# A nanobody against a Paraburkholderia cupin domain

The target was a cupin domain-containing protein from Paraburkholderia, possibly just one domain of it.

Target sequence: MQLLSMTPRIFKSPQPADFSAFSPVPQPVGQPVTQTRSTSESVPAPGMQVGIWEATPGVWHRQVTKREYSYFIEGHCFFTPYDGEPIEIKAGDSVFFPENSLGIWDIREVTRKAYLIMD

Starting nanobody: QVQLQESGGGLVQAGGSLRLSCAASGTIISKNINGWYRQAPGKEREFVATIDSDGDTSYADSVKGRFTISRDNAKNTVYLQMNSLKPEDTAVYYCAVIKRGKKLSFYWGQGTQVTVSS

Structure prediction before any mutation:
């Protein structure tokens, strides 16, 4: 039985121990190979995933096909849709990814974002 | 100018094989990232396989174990060996050269049609 209401959930600024271990991205392109880690939290809303995500420099194919809203806390990267122009992303920027927004990540500096992925 | 010409597409029955070729001019493929991408009607272009300057390869999950990317540096040509083809593999296949500079730059071929009949 799902609870009908929940207390608002705060995600405090993460410490290193709050993250998963770094693991390599599944479909890297060249060197260096991006490593990622996240703090991921369970939320009582079906079809939603939230967390803080961090990536090291490298190029790789975006794997998320669901809609995503992300606020970039630190870093410098580009996202290039396969049939579009590179989108430059810096700390303070937000990006909305529609469903099936596939393309290539190019992480230039260690990058951290708060994300919401939704069905 | 970078020019890429795909060949080797066609009609094939499910379970069959095709080998795609991509002849390049205006660039040295061994110094860049080379890739194959595909686009089915009404769908977004998607990643199939890449090979980097060191020869390391990466594949989409849907093609792992069935497709192999390779290149012949002397012929400046990239290949995609496609085995155990499925109707879901039907698409226009595009060769790409990916150059890394201040931004990633994609150079695309014209595409070759692959049709897999059931």
């Amino acid at each position: 039985m799902q609870l009908l209401s929940m207390t608002p959930r705060i995600f405090k600024s993460p410490q290193p121990a709050d993250f998963s271990a770094f693991s390599p991205v599944p479909q890297p392109v060249g060197q260096p190979v991006t490593q990622t880690r996240s703090t991921s939290e369970s939320v009582p809303a079906p079809g939603m995933q939230v967390g803080i995500w961090e990536a090291t420099p490298g190029v790789w194919h975006r794997q998320v096909t669901k809609r995503e809203y992300s606020y970039f806390i630190e870093g410098h990267c580009f996202f290039t849709p396969y049939d579009g122009e590179p989108i430059e992303i810096k700390a303070g920027d937000s990006v909305f990814f529609p469903e099936n927004s596939l393309g290539i990540w190019d992480i230039r500096e260690v990058t951290r974002k708060a994300y919401l992925i939704m069905d | 100018q970078v020019q890429l010409q795909e060949s080797g597409g066609g009609l094939v029955q499910a379970g069959g094989s095709l080998r795609l070729s991509c002849a390049a001019s205006g660039t040295i493929i061994s110094k860049n990232i080379n890739g194959w991408y595909r686009q089915a009607p009404g769908k977004e272009r998607e990643f199939v396989a890449t090979i980097d300057s060191d020869g390391d390869t990466s594949y989409a999950d849907s093609v792992k174990g069935r497709f192999t990317i390779s290149r012949d540096n002397a012929k400046n040509t990239v290949y995609l060996q496609m085995n155990s083809l499925k109707p879901e593999d039907t698409a226009v296949y595009y060769c790409a050269v990916i150059k890394r500079g201040k931004k990633l730059s994609f150079y695309w071929g014209q595409g070759t049609q692959v049709t897999v009949s059931s």

Numbering is sequential along each chain, with no antibody scheme. Structures were modelled and each mutation's effect was inferred from the modelled interface, so nothing was measured.

The nanobody began with CDR1 and CDR2 against the target loop from Q27 to Q31. Its CDR3 lay across the strands bearing target V59, F78, T80, I104 and D106 and reached R108, while its framework residues Y37 and F47 covered target H61 and Y82. Each mutant was compared with the parent sequence, the best design up to that point.

## The CDR2 edge and the CDR3 face

D56->I, in CDR2, left predicted binding about the same. Aspartate and isoleucine both only grazed target Q31, so neither charge nor hydrophobicity seemed to matter much here.

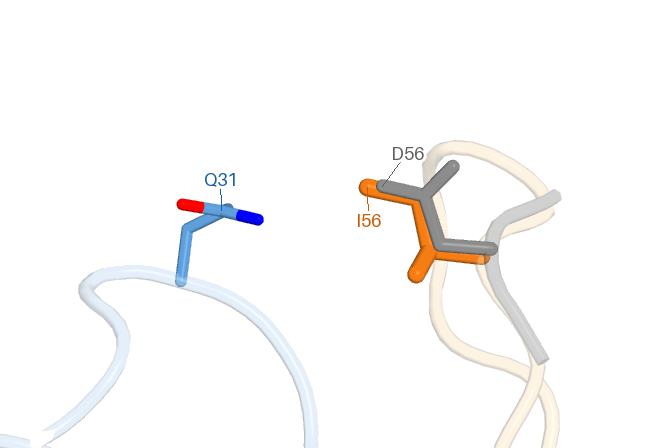
D56->I beside target Q31, with the old side chain in gray, the new one in orange and target residues in blue. In every panel, a dashed line is a polar contact in that particular model; the text counts only contacts that most of the models share.

The mutant combining T50->N in CDR2 with R100->H and L104->I in CDR3 was predicted to bind more weakly. Binder N50 gained a hydrogen bond to target H61, but H100 offered only a hydrogen bond to target D106 where arginine had made a salt bridge, and it lost the bond to the Q31 backbone. The new isoleucine also dropped leucine's contact with target I104. No single mutation could be blamed.

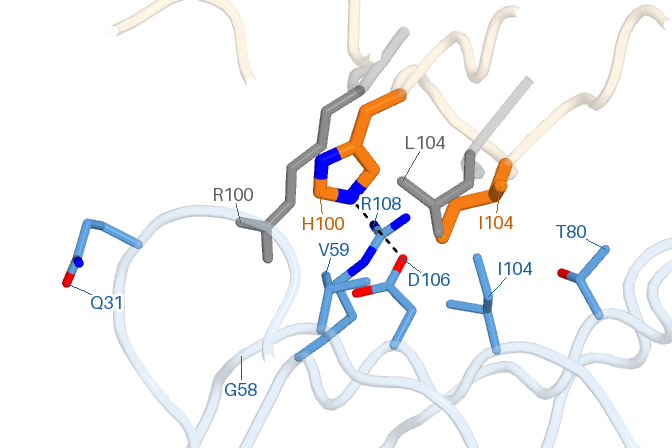
L104->I and R100->H among target residues including V59, I104 and D106.

F106->M, in CDR3, brought a predicted gain and entered the parent sequence. Phenylalanine had rested on target T80 and I104, and methionine kept only I104. Elsewhere, binder R100 and W108 formed hydrogen bonds to the backbones of target I107 and Y82, respectively, although F47 left Y82. The flexible side chain may have let its neighbours settle more favorably.

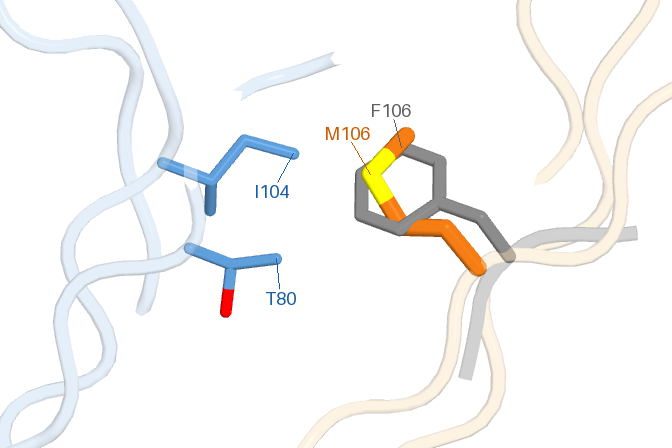
F106->M with target T80 and I104.

With K102->E, also in CDR3, predicted binding hardly moved. A backbone hydrogen bond to target R108 gave way to glancing contact with F78 and R108, and the new negative charge found no salt bridge.

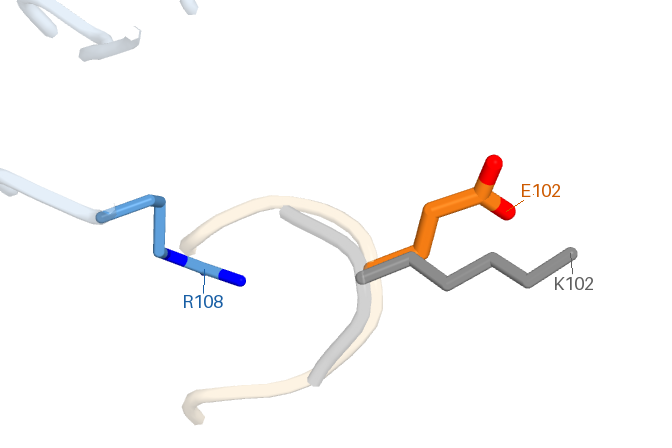
K102->E near target R108.

## The target's Q27 to V33 loop and the R108 edge

S58->Y, in CDR2, made predicted binding stronger and was carried forward. Serine had only skimmed target Q27 and P28 in the parent, whereas tyrosine lay along P28, V29 and G30 and hydrogen-bonded to Q31. Binder T50 and D52 also gained bonds to the backbones of target V29 and Q31, respectively. A flat ring suits a stretch of proline, valine and glycine, and this one probably helped seat CDR2.

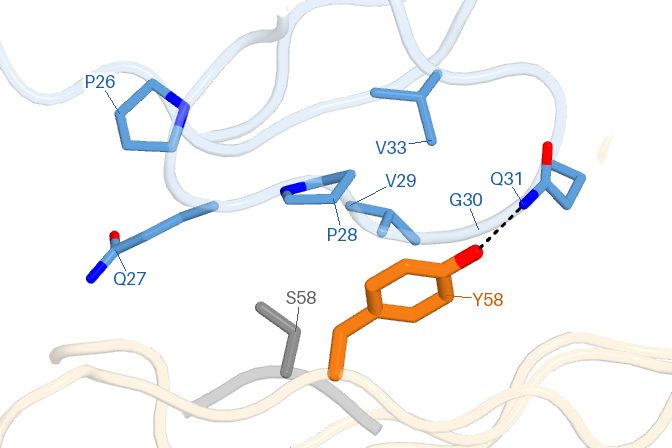
S58->Y along the target loop, including P28, V29, G30 and Q31.

On this new parent, K102->E made no appreciable difference to the prediction. As before, the backbone bond to target R108 was replaced by a light touch on F78 and R108.

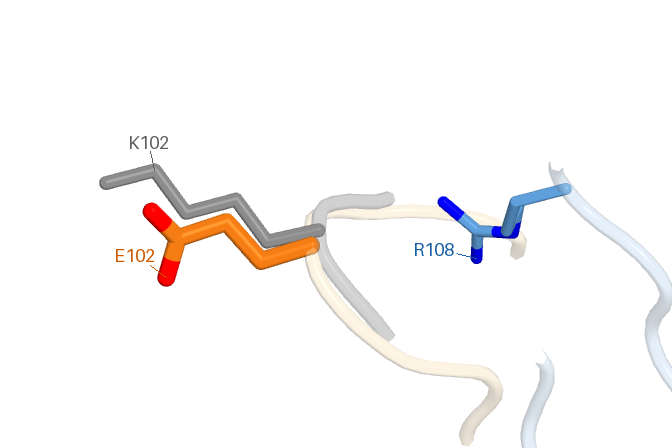
K102->E with target R108.

The CDR2 mutant D52->E was less likely to bind, by the model. Aspartate had sat against target G30 and bonded to the Q31 backbone, while glutamate bonded to the G30 backbone instead. Binder T50 lost its bond to target V29, and Y58 lost G30 and its bond to Q31. With the charge unchanged, the extra methylene seemed to have upset a close fit.

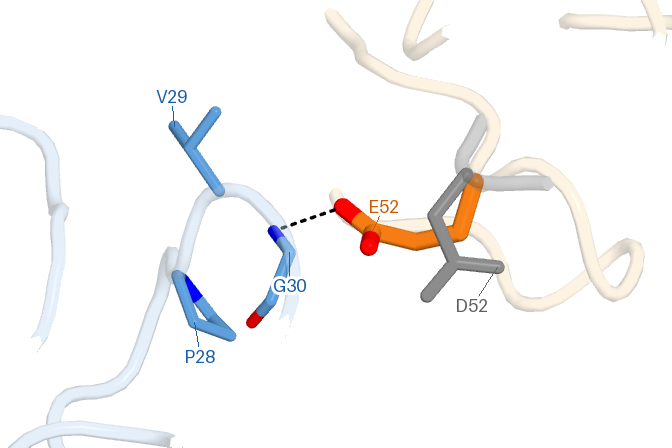
D52->E by target P28, V29 and G30, with the old binder laid onto the new pose.

R100->L gave a predicted loss. Arginine had lain against target V59 and R108, bonded to the I107 backbone and made a salt bridge with D106. Leucine, shorter and unable to make those polar interactions, merely brushed V59.

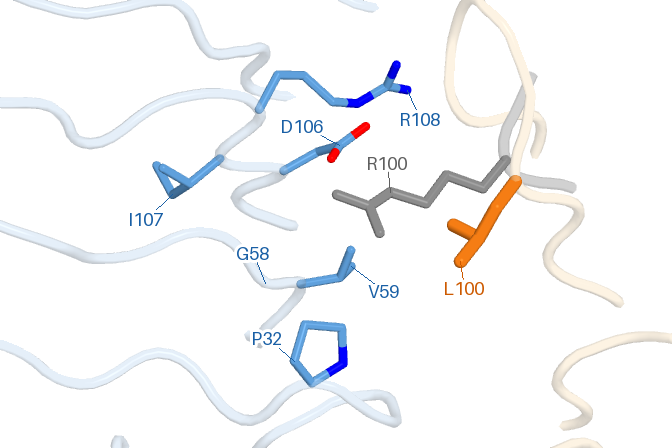
R100->L among target residues including V59, D106, I107 and R108.

## The rim of the interface

The mutant with G55->D and D56->N in CDR2 and S105->K in CDR3 was predicted to bind more tightly, and it became the parent sequence. Binder position 55 stayed clear of the target, N56 settled against target Q31, and K105 came just within reach of the acidic E85 and of P86. Binder Y58, I98 and L104 picked up packing on target V33, I104 and V59, respectively, though R100 gave up its I107 bond and its packing on R108. The credit could not be divided among the mutations.

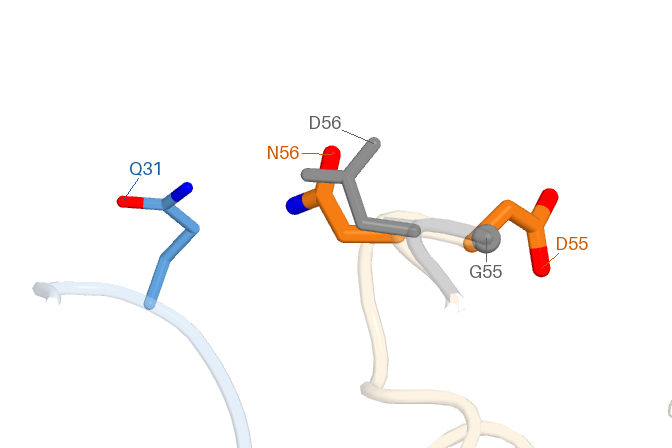
D56->N and G55->D near target Q31.

K31->L, in CDR1, was neutral in the model, consistent with neither residue holding any lasting contact with the target.

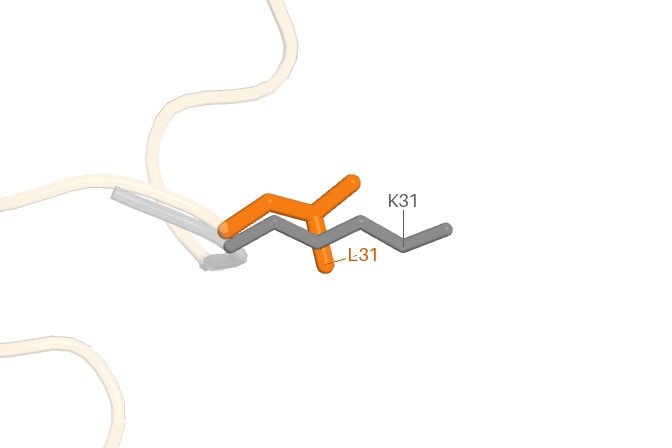
K31->L, with no target residue close enough to be drawn.

K102->E on this parent left predicted binding essentially unchanged. This time lysine only grazed target F78 and R108, and glutamate made the backbone bond to R108. That bond evidently came and went with either side chain.

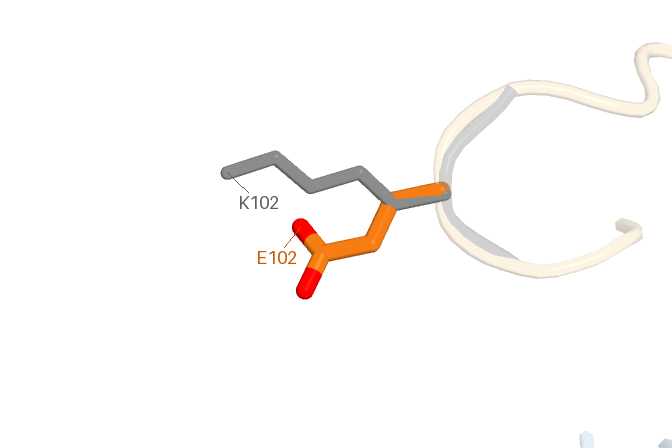
K102->E, with no target residue near enough to appear.

For D54->G, in CDR2, the model saw neither gain nor loss. The position made no consistent target contact before or after, so the carboxylate appeared dispensable.

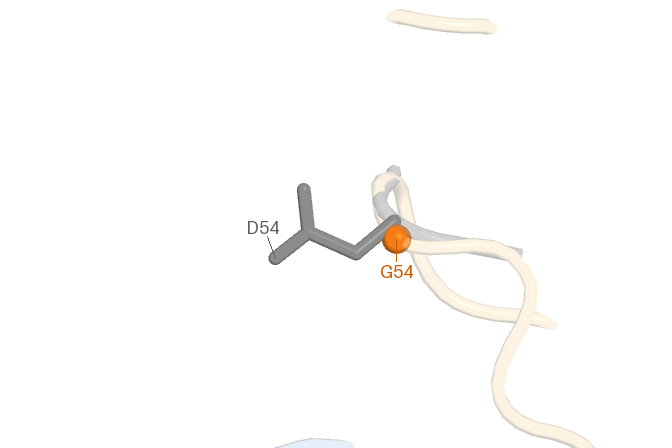
D54->G, with no target residue within drawing range.

## Around target D106 and V29

Predicted binding was weaker with R100->S. Serine just touched target R108, giving up both the D106 salt bridge and the packing on V59 and D106, and binder I98 came off target I104. Relieving the like-charge pairing with R108 apparently did not compensate.

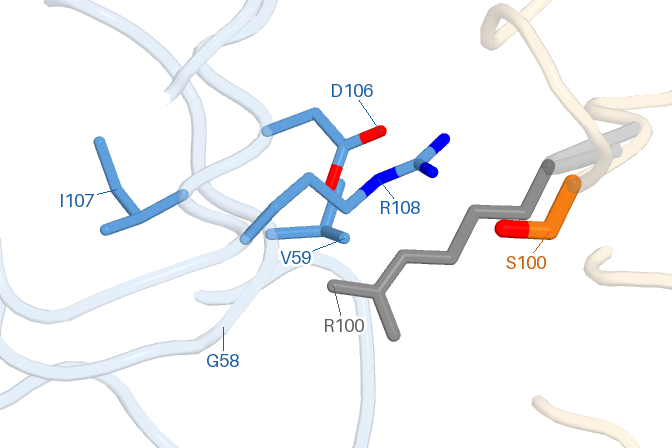
R100->S with target residues including V59, D106 and R108.

Together, R100->F, G101->A and K102->R produced a large predicted loss. Binder F100 kept target V59 but not D106, and A101 lost the backbone bond to target R108 that glycine had made, although R102 made one of its own. Across the interface, binder T50, D52 and Y58 each lost some packing on the target loop. The missing salt bridge probably contributed, and glycine's backbone freedom may have mattered too, but neither was isolated here.

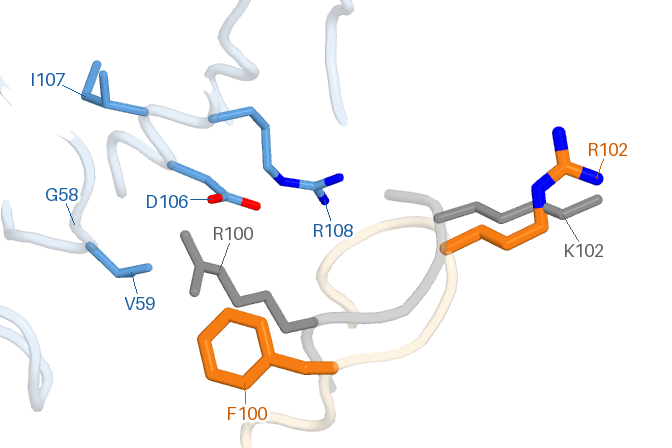
R100->F and K102->R near target residues including V59, D106 and R108.

The combination of N32->H and I33->A in CDR1 with K102->E was about as likely to bind as the parent, by the model. Binder position 32 stayed off the target, and position 102 remained marginal. Alanine gave up most of isoleucine's contact with target V29, and binder T50 and Y58 lost some packing too. The contacts did not explain why this cost so little.

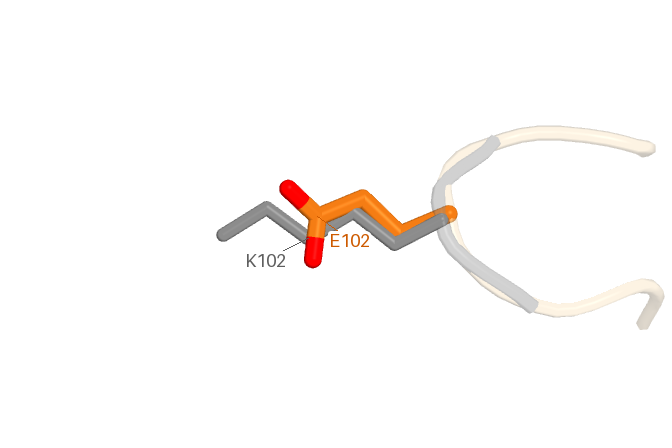
K102->E, with no target residue close enough to show.

R100->Y was predicted to bind more weakly. Tyrosine looked well accommodated, lying against target V59, D106 and R108 and hydrogen-bonding to the last two. But it could not form the salt bridge, and binder I98 lost target I104 while binder L104 lost its backbone bond to target T80. Every replacement at position 100 had removed that salt bridge, suggesting that bulk and hydrogen bonds could not stand in for the charge.

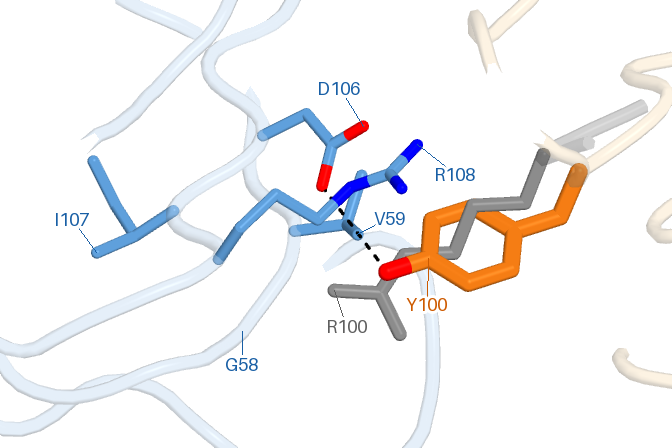
R100->Y among target residues including V59, D106 and R108.

## CDR2 on the loop, CDR3 on F78 and P86

With D52->L, predicted binding was much weaker. Leucine leaned on target V29 in place of G30 and could not reproduce the hydrogen bond to the Q31 backbone. Binder T50 lost its hold on target V29, and Y58 lost G30. Read alongside glutamate, this suggested that the site needed a side chain both short and polar.

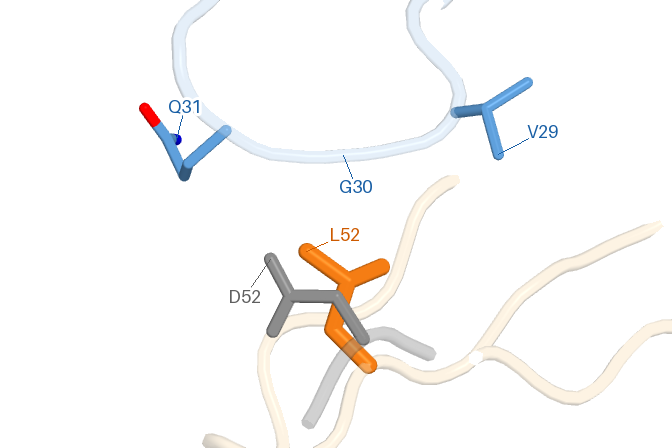
D52->L beside target V29, G30 and Q31.

Y58->S, restoring the starting residue, gave a predicted loss. Serine bonded to the target P28 backbone but surrendered the ring's packing on P28, V29, G30 and V33 and its bond to Q31. The bonds from binder T50 and D52 that had arrived with tyrosine left with it, supporting the idea that the ring organized CDR2.

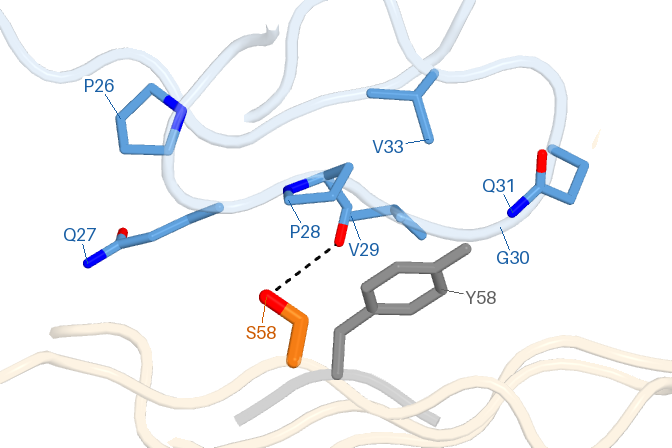
Y58->S along the target loop, including P28, V29, G30, Q31 and V33.

K103->L, in CDR3, did not noticeably shift predicted binding. Both residues rested on target F78 and P86, so lysine was probably contributing its aliphatic stem more than its charge.

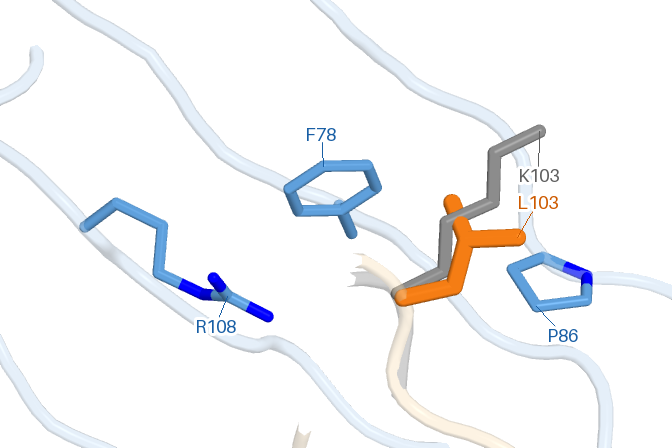
K103->L with target F78, P86 and R108.

## What this target wants from a binder

The best design carried G55->D, D56->N, S58->Y, S105->K and F106->M. It was predicted to bind much more tightly than the start, with a confidently modelled interface.

Final nanobody: QVQLQESGGGLVQAGGSLRLSCAASGTIISKNINGWYRQAPGKEREFVATIDSDDNTYYADSVKGRFTISRDNAKNTVYLQMNSLKPEDTAVYYCAVIKRGKKLKMYWGQGTQVTVSS

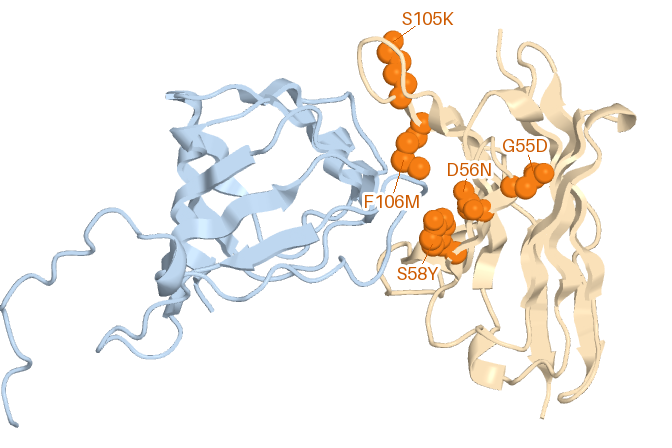
The whole final complex, with the target in pale blue, the binder in pale orange and side chains that differ from the start as orange spheres.

The predictions favored two anchors. On the target's P28 to V33 loop, they favored tyrosine at binder position 58 for its ring and hydroxyl, beside a short aspartate at 52 that bonded to the target backbone. At target D106, they favored arginine at binder position 100, despite the nearby target R108.

Around these lay a largely nonpolar surface. Binder I98, L104 and M106 gathered around target I104, with methionine preferred to phenylalanine at 106, and an aliphatic chain at binder 103 sufficed for target F78 and P86. Framework residues Y37, F47 and W108 covered target H61 and Y82 but were never varied. Binder D55, N56 and K105 were favored only as a set, while positions 31, 54 and 102 tolerated quite different chemistry.

The predictions argued against removing the positive charge at binder position 100, lengthening D52 or making it hydrophobic, and shrinking Y58 to serine. Binder G101 was changed only within a mutant that fared much worse, so keeping it would be the cautious choice.